How does a small helical protein grip a surface that mixes acids and bases with exposed hydrophobic side chains and bare loop backbone? Each polar group it covers gives up water and needs a new partner. That is the problem posed by this site on a HAD family hydrolase from Faecalibaculum.

Target sequence: MNFCFDCDDTLYDMRSPFDQARAEVLPGLQADPEAFYTQTRAFSEEIFDQVQDGTLTVDQSGVLRIRKACEWWGQPVTLAQAEAFQAAYRRAQTEIRMAPELEEWLADTRSGLWILSNGPDVHQRRKFSALKTDRFFPESHTFTSGQIGFAKPDPRAFQAVTADPSDFWYIGDNYHNDMEGAKALGWHTIHFDRRHQGSGPAADYIAHDESELTALLRQLEGEYNV

Starting minibinder, 82 residues: GGGSNYFDDDIDDMWEKFEKAANKFRKFLDKGDGSDEDREEQLEKFEKKYKKLKKFFKFKDFDVPEDAEDYYEKVVKYYKEK

Folding the sequences together gives this model.
Amino acid sequence: MNFCFDCDDTLYDMRSPFDQARAEVLPGLQADPEAFYTQTRAFSEEIFDQVQDGTLTVDQSGVLRIRKACEWWGQPVTLAQAEAFQAAYRRAQTEIRMAPELEEWLADTRSGLWILSNGPDVHQRRKFSALKTDRFFPESHTFTSGQIGFAKPDPRAFQAVTADPSDFWYIGDNYHNDMEGAKALGWHTIHFDRRHQGSGPAADYIAHDESELTALLRQLEGEYNV
Amino acid sequence: GGGSNYFDDDIDDMWEKFEKAANKFRKFLDKGDGSDEDREEQLEKFEKKYKKLKKFFKFKDFDVPEDAEDYYEKVVKYYKEK
Repeated sequence: MNFCFDCDDTLYDMRSPFDQARAEVLPGLQADPEAFYTQTRAFSEEIFDQVQDGTLTVDQSGVLRIRKACEWWGQPVTLAQAEAFQAAYRRAQTEIRMAPELEEWLADTRSGLWILSNGPDVHQRRKFSALKTDRFFPESHTFTSGQIGFAKPDPRAFQAVTADPSDFWYIGDNYHNDMEGAKALGWHTIHFDRRHQGSGPAADYIAHDESELTALLRQLEGEYNV
Repeated sequence: GGGSNYFDDDIDDMWEKFEKAANKFRKFLDKGDGSDEDREEQLEKFEKKYKKLKKFFKFKDFDVPEDAEDYYEKVVKYYKEK
């Protein structure tokens, strides 16, 4: 058996460093964590052209989106608070970790372990370094769309991993890129729907957290090896 | 900030937009029925996305431009082959 993982929102929770910064800097903020995160990302989209054209620095844009999100939530913050939030967020992003349940399964499995992640190669491999993926994933089994030149759901992204997916399982959070992309090539698919976005027929299995995912992975290994 | 701080969700978002544009352009080429003018227009749209990406990474002082250049060249090669 071979299990191939996405990185973002699969090997770690992308919201986790954001929630950590919020708890450190804005502990009194009254907003649903997912809604606050989503709204902050929406403001990032709104101001993105100003970053792209150089009107705002990256640091200025990070500060601005937090001020906009807190104001939109009726709980405005000072410039100093928004700066502190952005600084705490950047620190927390360098300290991303896998859930203990996932680390335990990765340490115990005898299955082939692979990564296929959309993103720039240098940027994604810094995430791999922070997650210490080399404890479990051989470097030759790790792939990025930046290195390949094709991004999921393009079939050539998956084909860089294997020409024969008959004993390969793809595990990812994005239904279109990951589930539909892999299924179209005959991969087995596990939708890690961490954010409850919904799933569909391209997902052979569904899990919502690392406890459910690792229980499923152990079940599949037990059935395959019989 | 600088060249040592690469964990930035604006980088993730910009790269995702670039990859979506590349996938959309390849899908257009796969259909195969565009005029030479239509094909050149779509290449120009993709080239504009690539120029925006390059400018963004220069602004971030980030070593992604080599990956972006390699990615862009693979897409242009695909265009020339179609």

Every structure and every effect on binding here is computed, not measured. Mutations are always in the binder, and each mutant is built on the current lead, initially the starting design.

## Mutant 1: Y6E

Which binds more tightly, Y6E or the starting design?

Prediction: Neither; they look equivalent. Both loop residues lie against target R126 and hydrogen-bond to target H123 through their own backbone, a bond that needs no particular side chain.

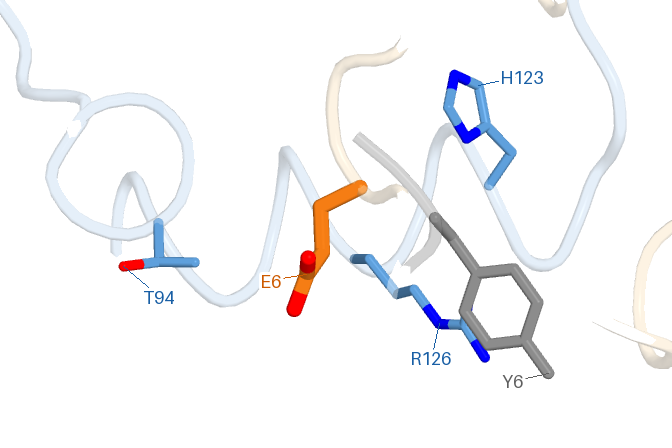
Y6E near target T94, H123 and R126, with the old side chain gray, the new one orange and target residues blue. The close-ups each come from a single predicted structure, whose polar contacts are dashed; the description keeps to bonds found in a majority of the models.

## Mutant 2: D8N/K17Y

Should we call D8N/K17Y a gain-of-binding mutant?

Prediction: No, binding is neutral. Loop position 8 only grazes the target either way. In helix 1, K17Y trades a salt bridge with target E45 for packing on target F48, perhaps an even exchange.

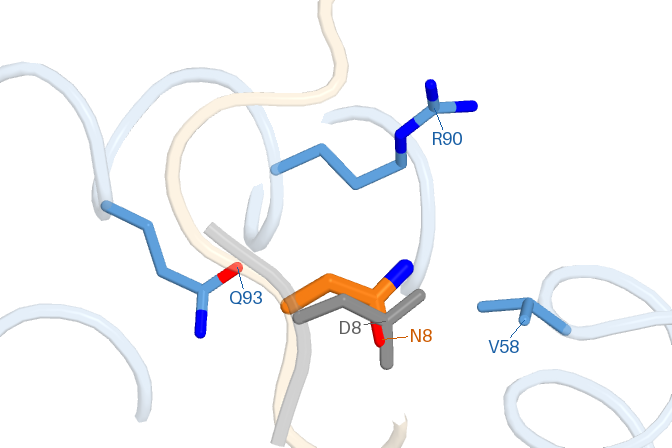
D8N near target V58, R90 and Q93.

## Mutant 3: D13W/K52L

Does D13W/K52L cost us any binding?

Prediction: No cost; binding holds. In helix 1, D13W gives up a salt bridge to target R41 but escapes the like charge of target E45 and rests on R41 and F48, which may compensate. Binder position 52, in helix 2, stays peripheral.

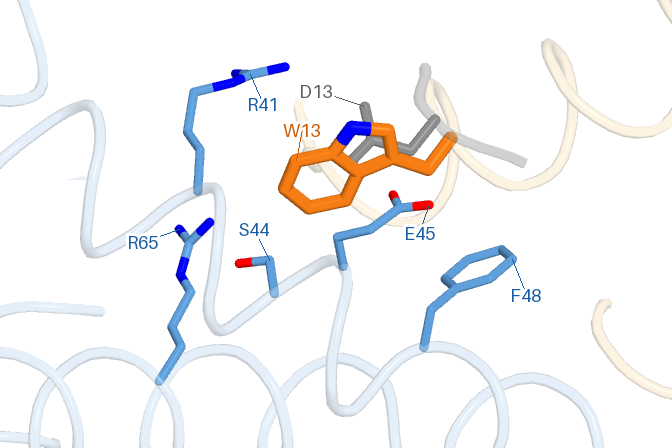
D13W near target R41, E45 and F48.

## Mutant 4: F7P/D8N/F59N

Does F7P/D8N/F59N hurt binding?

Prediction: No, it helps. Binder P7 keeps only Q93 and K127 from phenylalanine's broad target patch, and N8 remains marginal. In helix 2, F59N largely withdraws from target G54, L56 and T57.

Lost packing hardly explains a gain. Proline may stiffen the loop, but no mutation can be credited alone. All three carry forward.

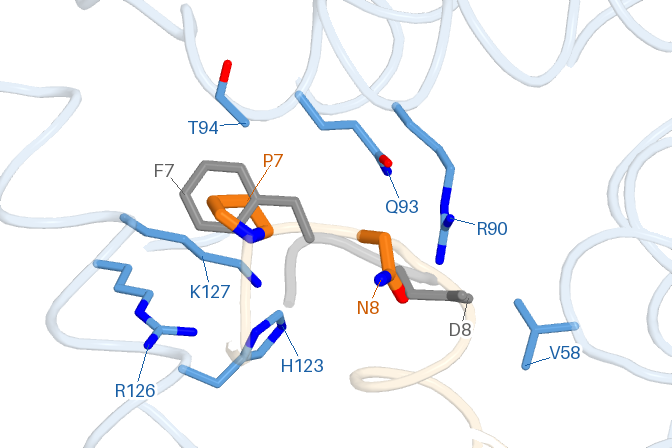
F7P and D8N near target Q93, T94, H123 and K127.

## Mutant 5: Y6E

Compare Y6E with this new lead: which binds more tightly?

Prediction: Neither stands out. The loop tyrosine now only brushes target H123 and R126, and glutamate only brushes target R90, so little seems at stake.

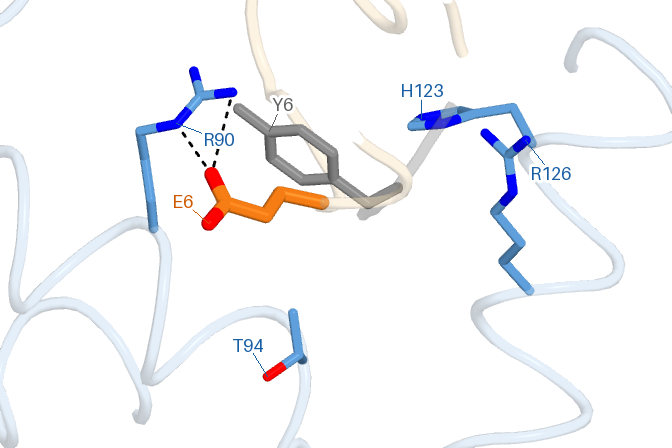
Y6E near target R90, H123 and R126.

## Mutant 6: D36K/K60N

Does D36K/K60N count as a gain in binding?

Prediction: Yes, it gains. Both positions lie in helix 2. Where K60 scarcely reached the target, N60 packs against target V58 and hydrogen-bonds to its backbone, a job suited to a short amide. Position 36 makes no lasting contact, though its charge reversal could contribute. Both mutations join the current lead.

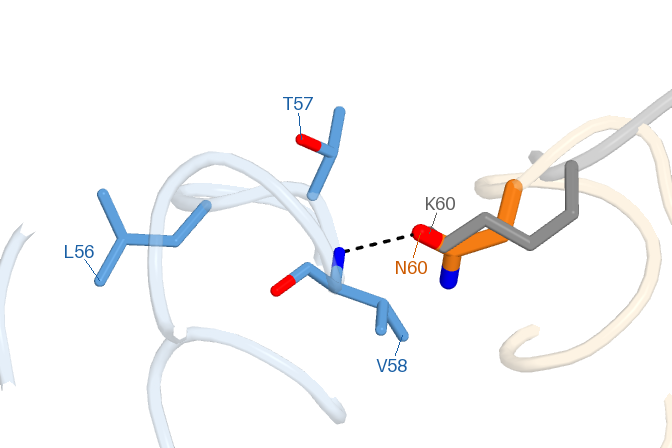
K60N near target L56, T57 and V58.

## Mutant 7: P7E

Do we pay for P7E in binding?

Prediction: No, binding holds. The loop proline now sits against target V58 and R90, and glutamate does the same, so the ring appears dispensable here.

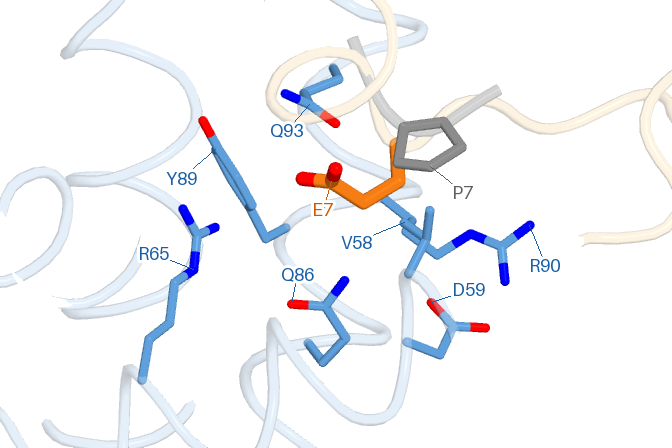
P7E near target V58, R90 and Q93.

## Mutant 8: D9N/M14L/D67T

Is D9N/M14L/D67T harmful to binding?

Prediction: Yes, severely. In helix 1, D9N keeps a hydrogen bond to target Y89 but loses one to Q93 and the salt bridge to R65. M14L preserves packing on target F48 and Q52. In helix 3, D67T drops a hydrogen bond to the backbone of target D121. The lost polar links are plausible causes, even though binder D10 takes over the salt bridge.

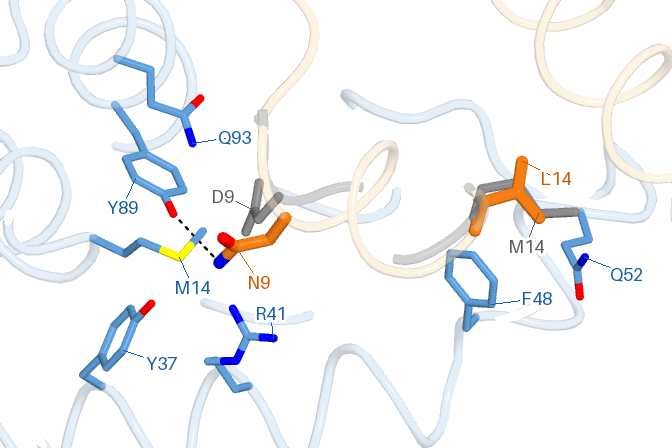
D9N and M14L near target R41, F48, Q52 and Y89.

## Mutant 9: E19H/Y71L

Which holds the target more tightly, E19H/Y71L or the current lead?

Prediction: The current lead, by far. In helix 1, E19H replaces a hydrogen bond to target S145 with packing. In helix 3, Y71L keeps target G149 but loses S145, F150 and a hydrogen bond to the A151 backbone. This target loop seems to need polar partners, though either mutation could be responsible.

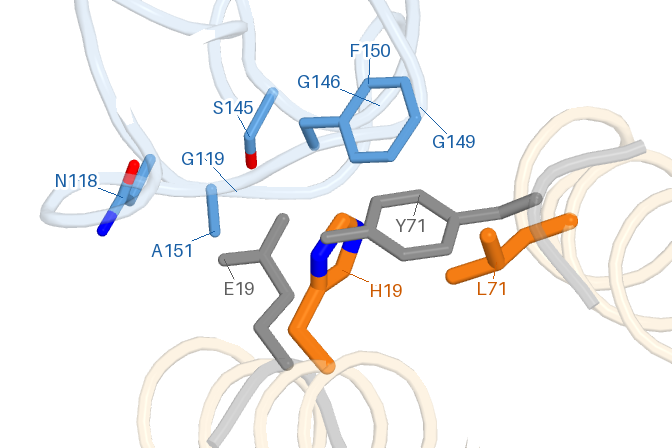
E19H and Y71L near target S145, G149, F150 and A151.

## Mutant 10: N8L/D13N/N60M

Is N8L/D13N/N60M a gain-of-binding mutant?

Prediction: No, it is neutral. N8L moves a backbone hydrogen bond from target Q93 to H123. D13N swaps its salt bridge with target R41 for a hydrogen bond to E45. N60M still touches target V58 without bonding to its backbone. Gains and losses may cancel.

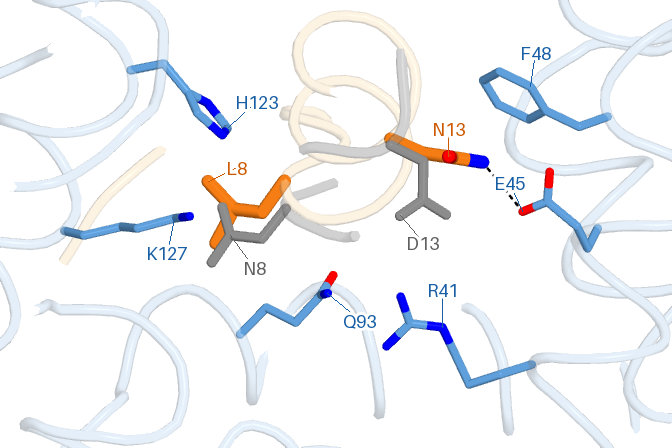
N8L and D13N near target R41, E45, Q93 and H123.

## Mutant 11: W15F

Does W15F sacrifice any binding?

Prediction: No, binding is retained. The smaller ring on helix 1 still covers target G119 and P120 and adds G146. Either flat aromatic face seems to suit this glycine and proline surface.

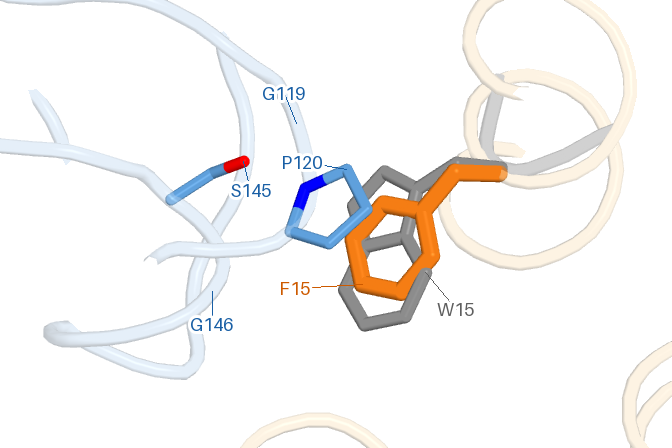
W15F near target G119, P120 and G146.

## Mutant 12: R26Y/N60V

Does R26Y/N60V weaken binding?

Prediction: No, it is essentially unchanged. In helix 1, R26Y loses both a salt bridge to target D154 and a likely repulsion from R156, while keeping F150 and hydrogen-bonding to the G149 backbone. N60V retains packing on target V58, again suggesting that the hydrogen bond there is expendable.

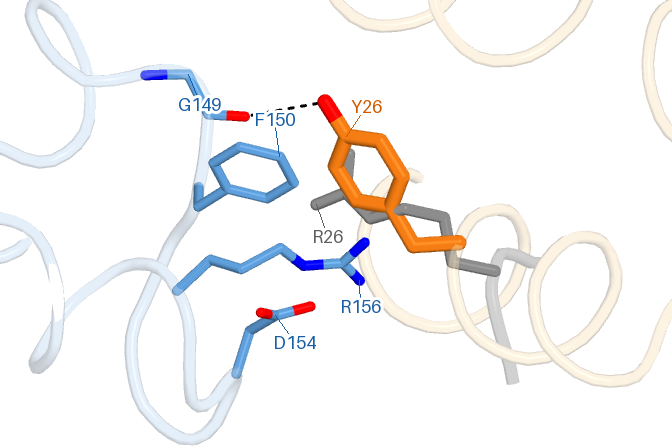
R26Y near target G149, F150, D154 and R156.

## Mutant 13: N5D/P7F/N8D

Set N5D/P7F/N8D beside the current lead: which binds better?

Prediction: They look alike. Binder F7 regains its broad target patch, including T94, R126 and A130. That may be offset as loop positions 5 and 8 lose their backbone hydrogen bonds to target R90 and Q93.

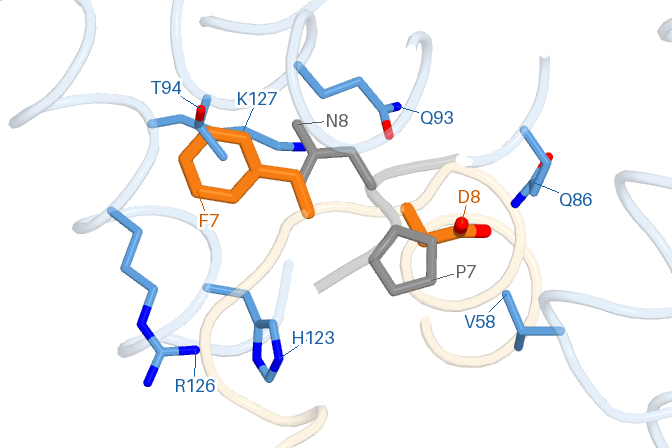
P7F and N8D near target V58, Q93, T94 and R126.

## Mutant 14: Y6E

On the current lead, should Y6E be considered a gain?

Prediction: Yes, it gains binding. Tyrosine leaned on target R126; glutamate lies against target T94, its backbone hydrogen-bonding to H123. Binder P7 shifts from target V58 onto T94, R126 and K127, while binder N8 releases target Q93.

This mutation was neutral twice, so its benefit probably depends on how the whole loop settles in this background. Y6E carries forward.

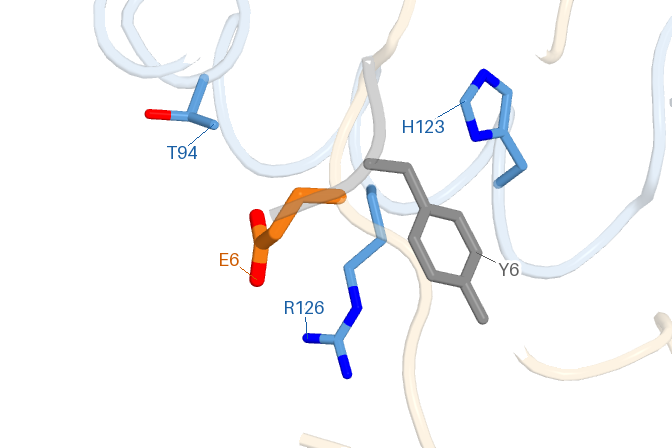
Y6E near target T94, H123 and R126.

## Mutant 15: S4I/Y78E

Does S4I/Y78E cost us anything?

Prediction: No, binding holds. Loop position 4 loses only a glancing contact with target R126. In helix 3, position 78 hardly reaches target R156 with either side chain, and the new acid forms no salt bridge.

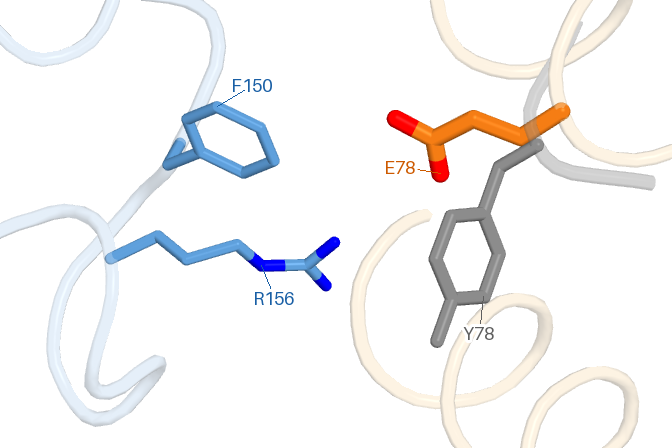
Y78E near target F150 and R156.

## Mutant 16: M14D/E19Y/R26V

Does binding suffer with M14D/E19Y/R26V?

Prediction: Yes, greatly. M14D hydrogen-bonds to target Q52 but puts a charge against hydrophobic F48. E19Y loses the hydrogen bond to target S145, lying against N118 and A151. R26V abandons target G149 and F150. Any of these helix 1 changes could contribute.

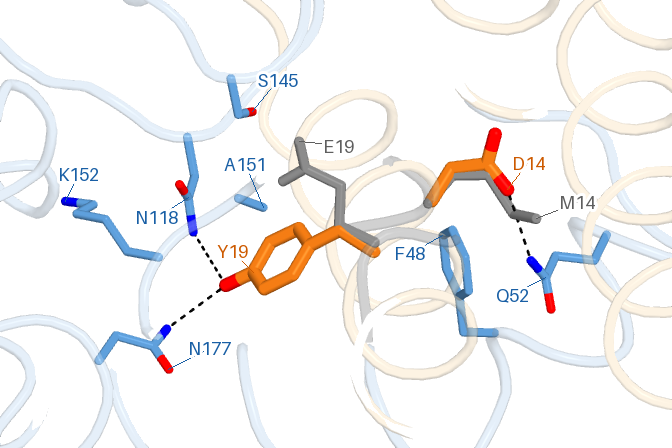
E19Y and M14D near target F48, Q52, S145 and A151.

## Mutant 17: P7F/N59Q/N60M

Which is the tighter binder, P7F/N59Q/N60M or the current lead?

Prediction: The current lead, by a wide margin. P7F adds contacts with target Q93 and A130, N59Q stays peripheral, and N60M loses target T57 and the V58 backbone bond. Binder E6 also leaves target T94, and binder D67 nears the like-charged target D121. P7F and N60M were each tolerated in earlier mutants, so the contacts do not fully explain this; the combination or background may matter.

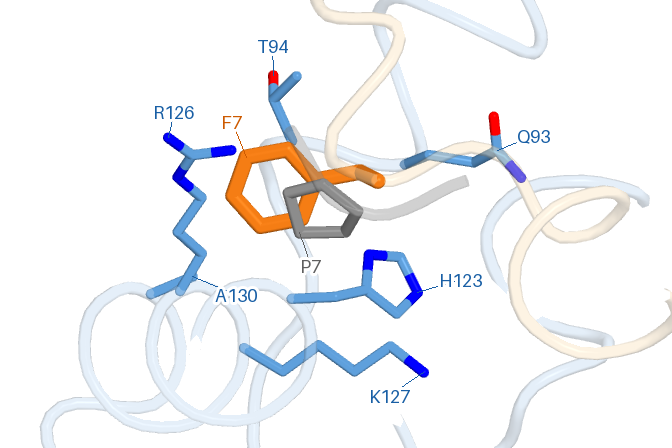
P7F near target Q93, T94, R126 and A130.

## Mutant 18: K17Y/F62W

Does K17Y/F62W qualify as a gain in binding?

Prediction: No, it is neutral. K17Y moves its contact from target F48 to Q52, and loop position 62 covers target V58 with either ring, apparently exchanging like for like.

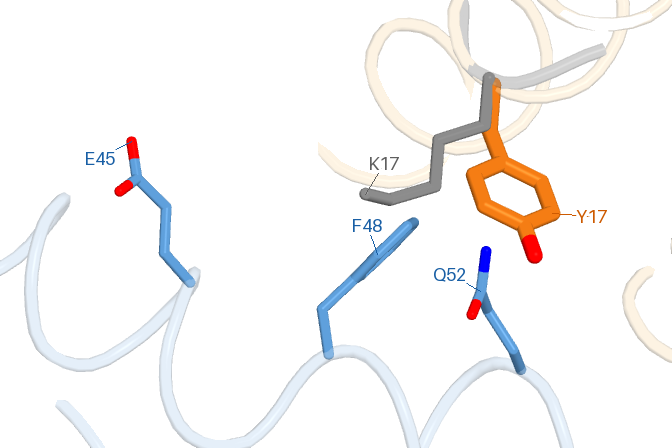
K17Y near target E45, F48 and Q52.

## What this target wants

The best design is mutant 14, carrying Y6E/F7P/D8N/D36K/F59N/K60N. It is predicted to bind far better than the start, with a confidently modelled interface.

Final sequence: GGGSNEPNDDIDDMWEKFEKAANKFRKFLDKGDGSKEDREEQLEKFEKKYKKLKKFFKNNDFDVPEDAEDYYEKVVKYYKEK

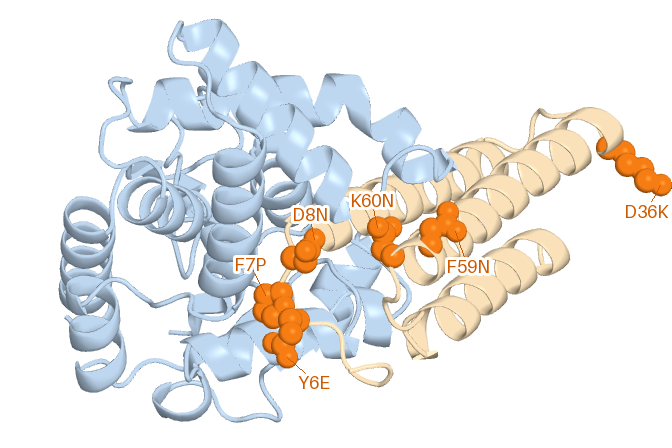
The final complex, target pale blue and binder pale orange, with side chains that differ from the start as orange spheres.

The predictions favor acids on helix 1 facing the target's bases: binder D9 pairs with R41 and R65, and binder D12, never varied, with K127. They favor hydrophobic cover alongside, with binder M14 on target F48 and an aromatic at position 15 over target G119 and P120. Along the target loop from S145 to A151, they favor side chains that both pack and hydrogen-bond: binder E19, Y71, and arginine or tyrosine at 26.

At the edges, the preferred combination puts binder E6 and P7 against target T94, and binder N60 against target V58, though these preferences depend on context. Binder positions 13, 17 and 78 tolerate the changes tried.

The changes to avoid, each implicated only in combination, are neutralizing binder D9 or D67, placing a charge at 14, stripping hydrogen bonds from 19, 26 or 71, and enlarging 7, 59 and 60 together.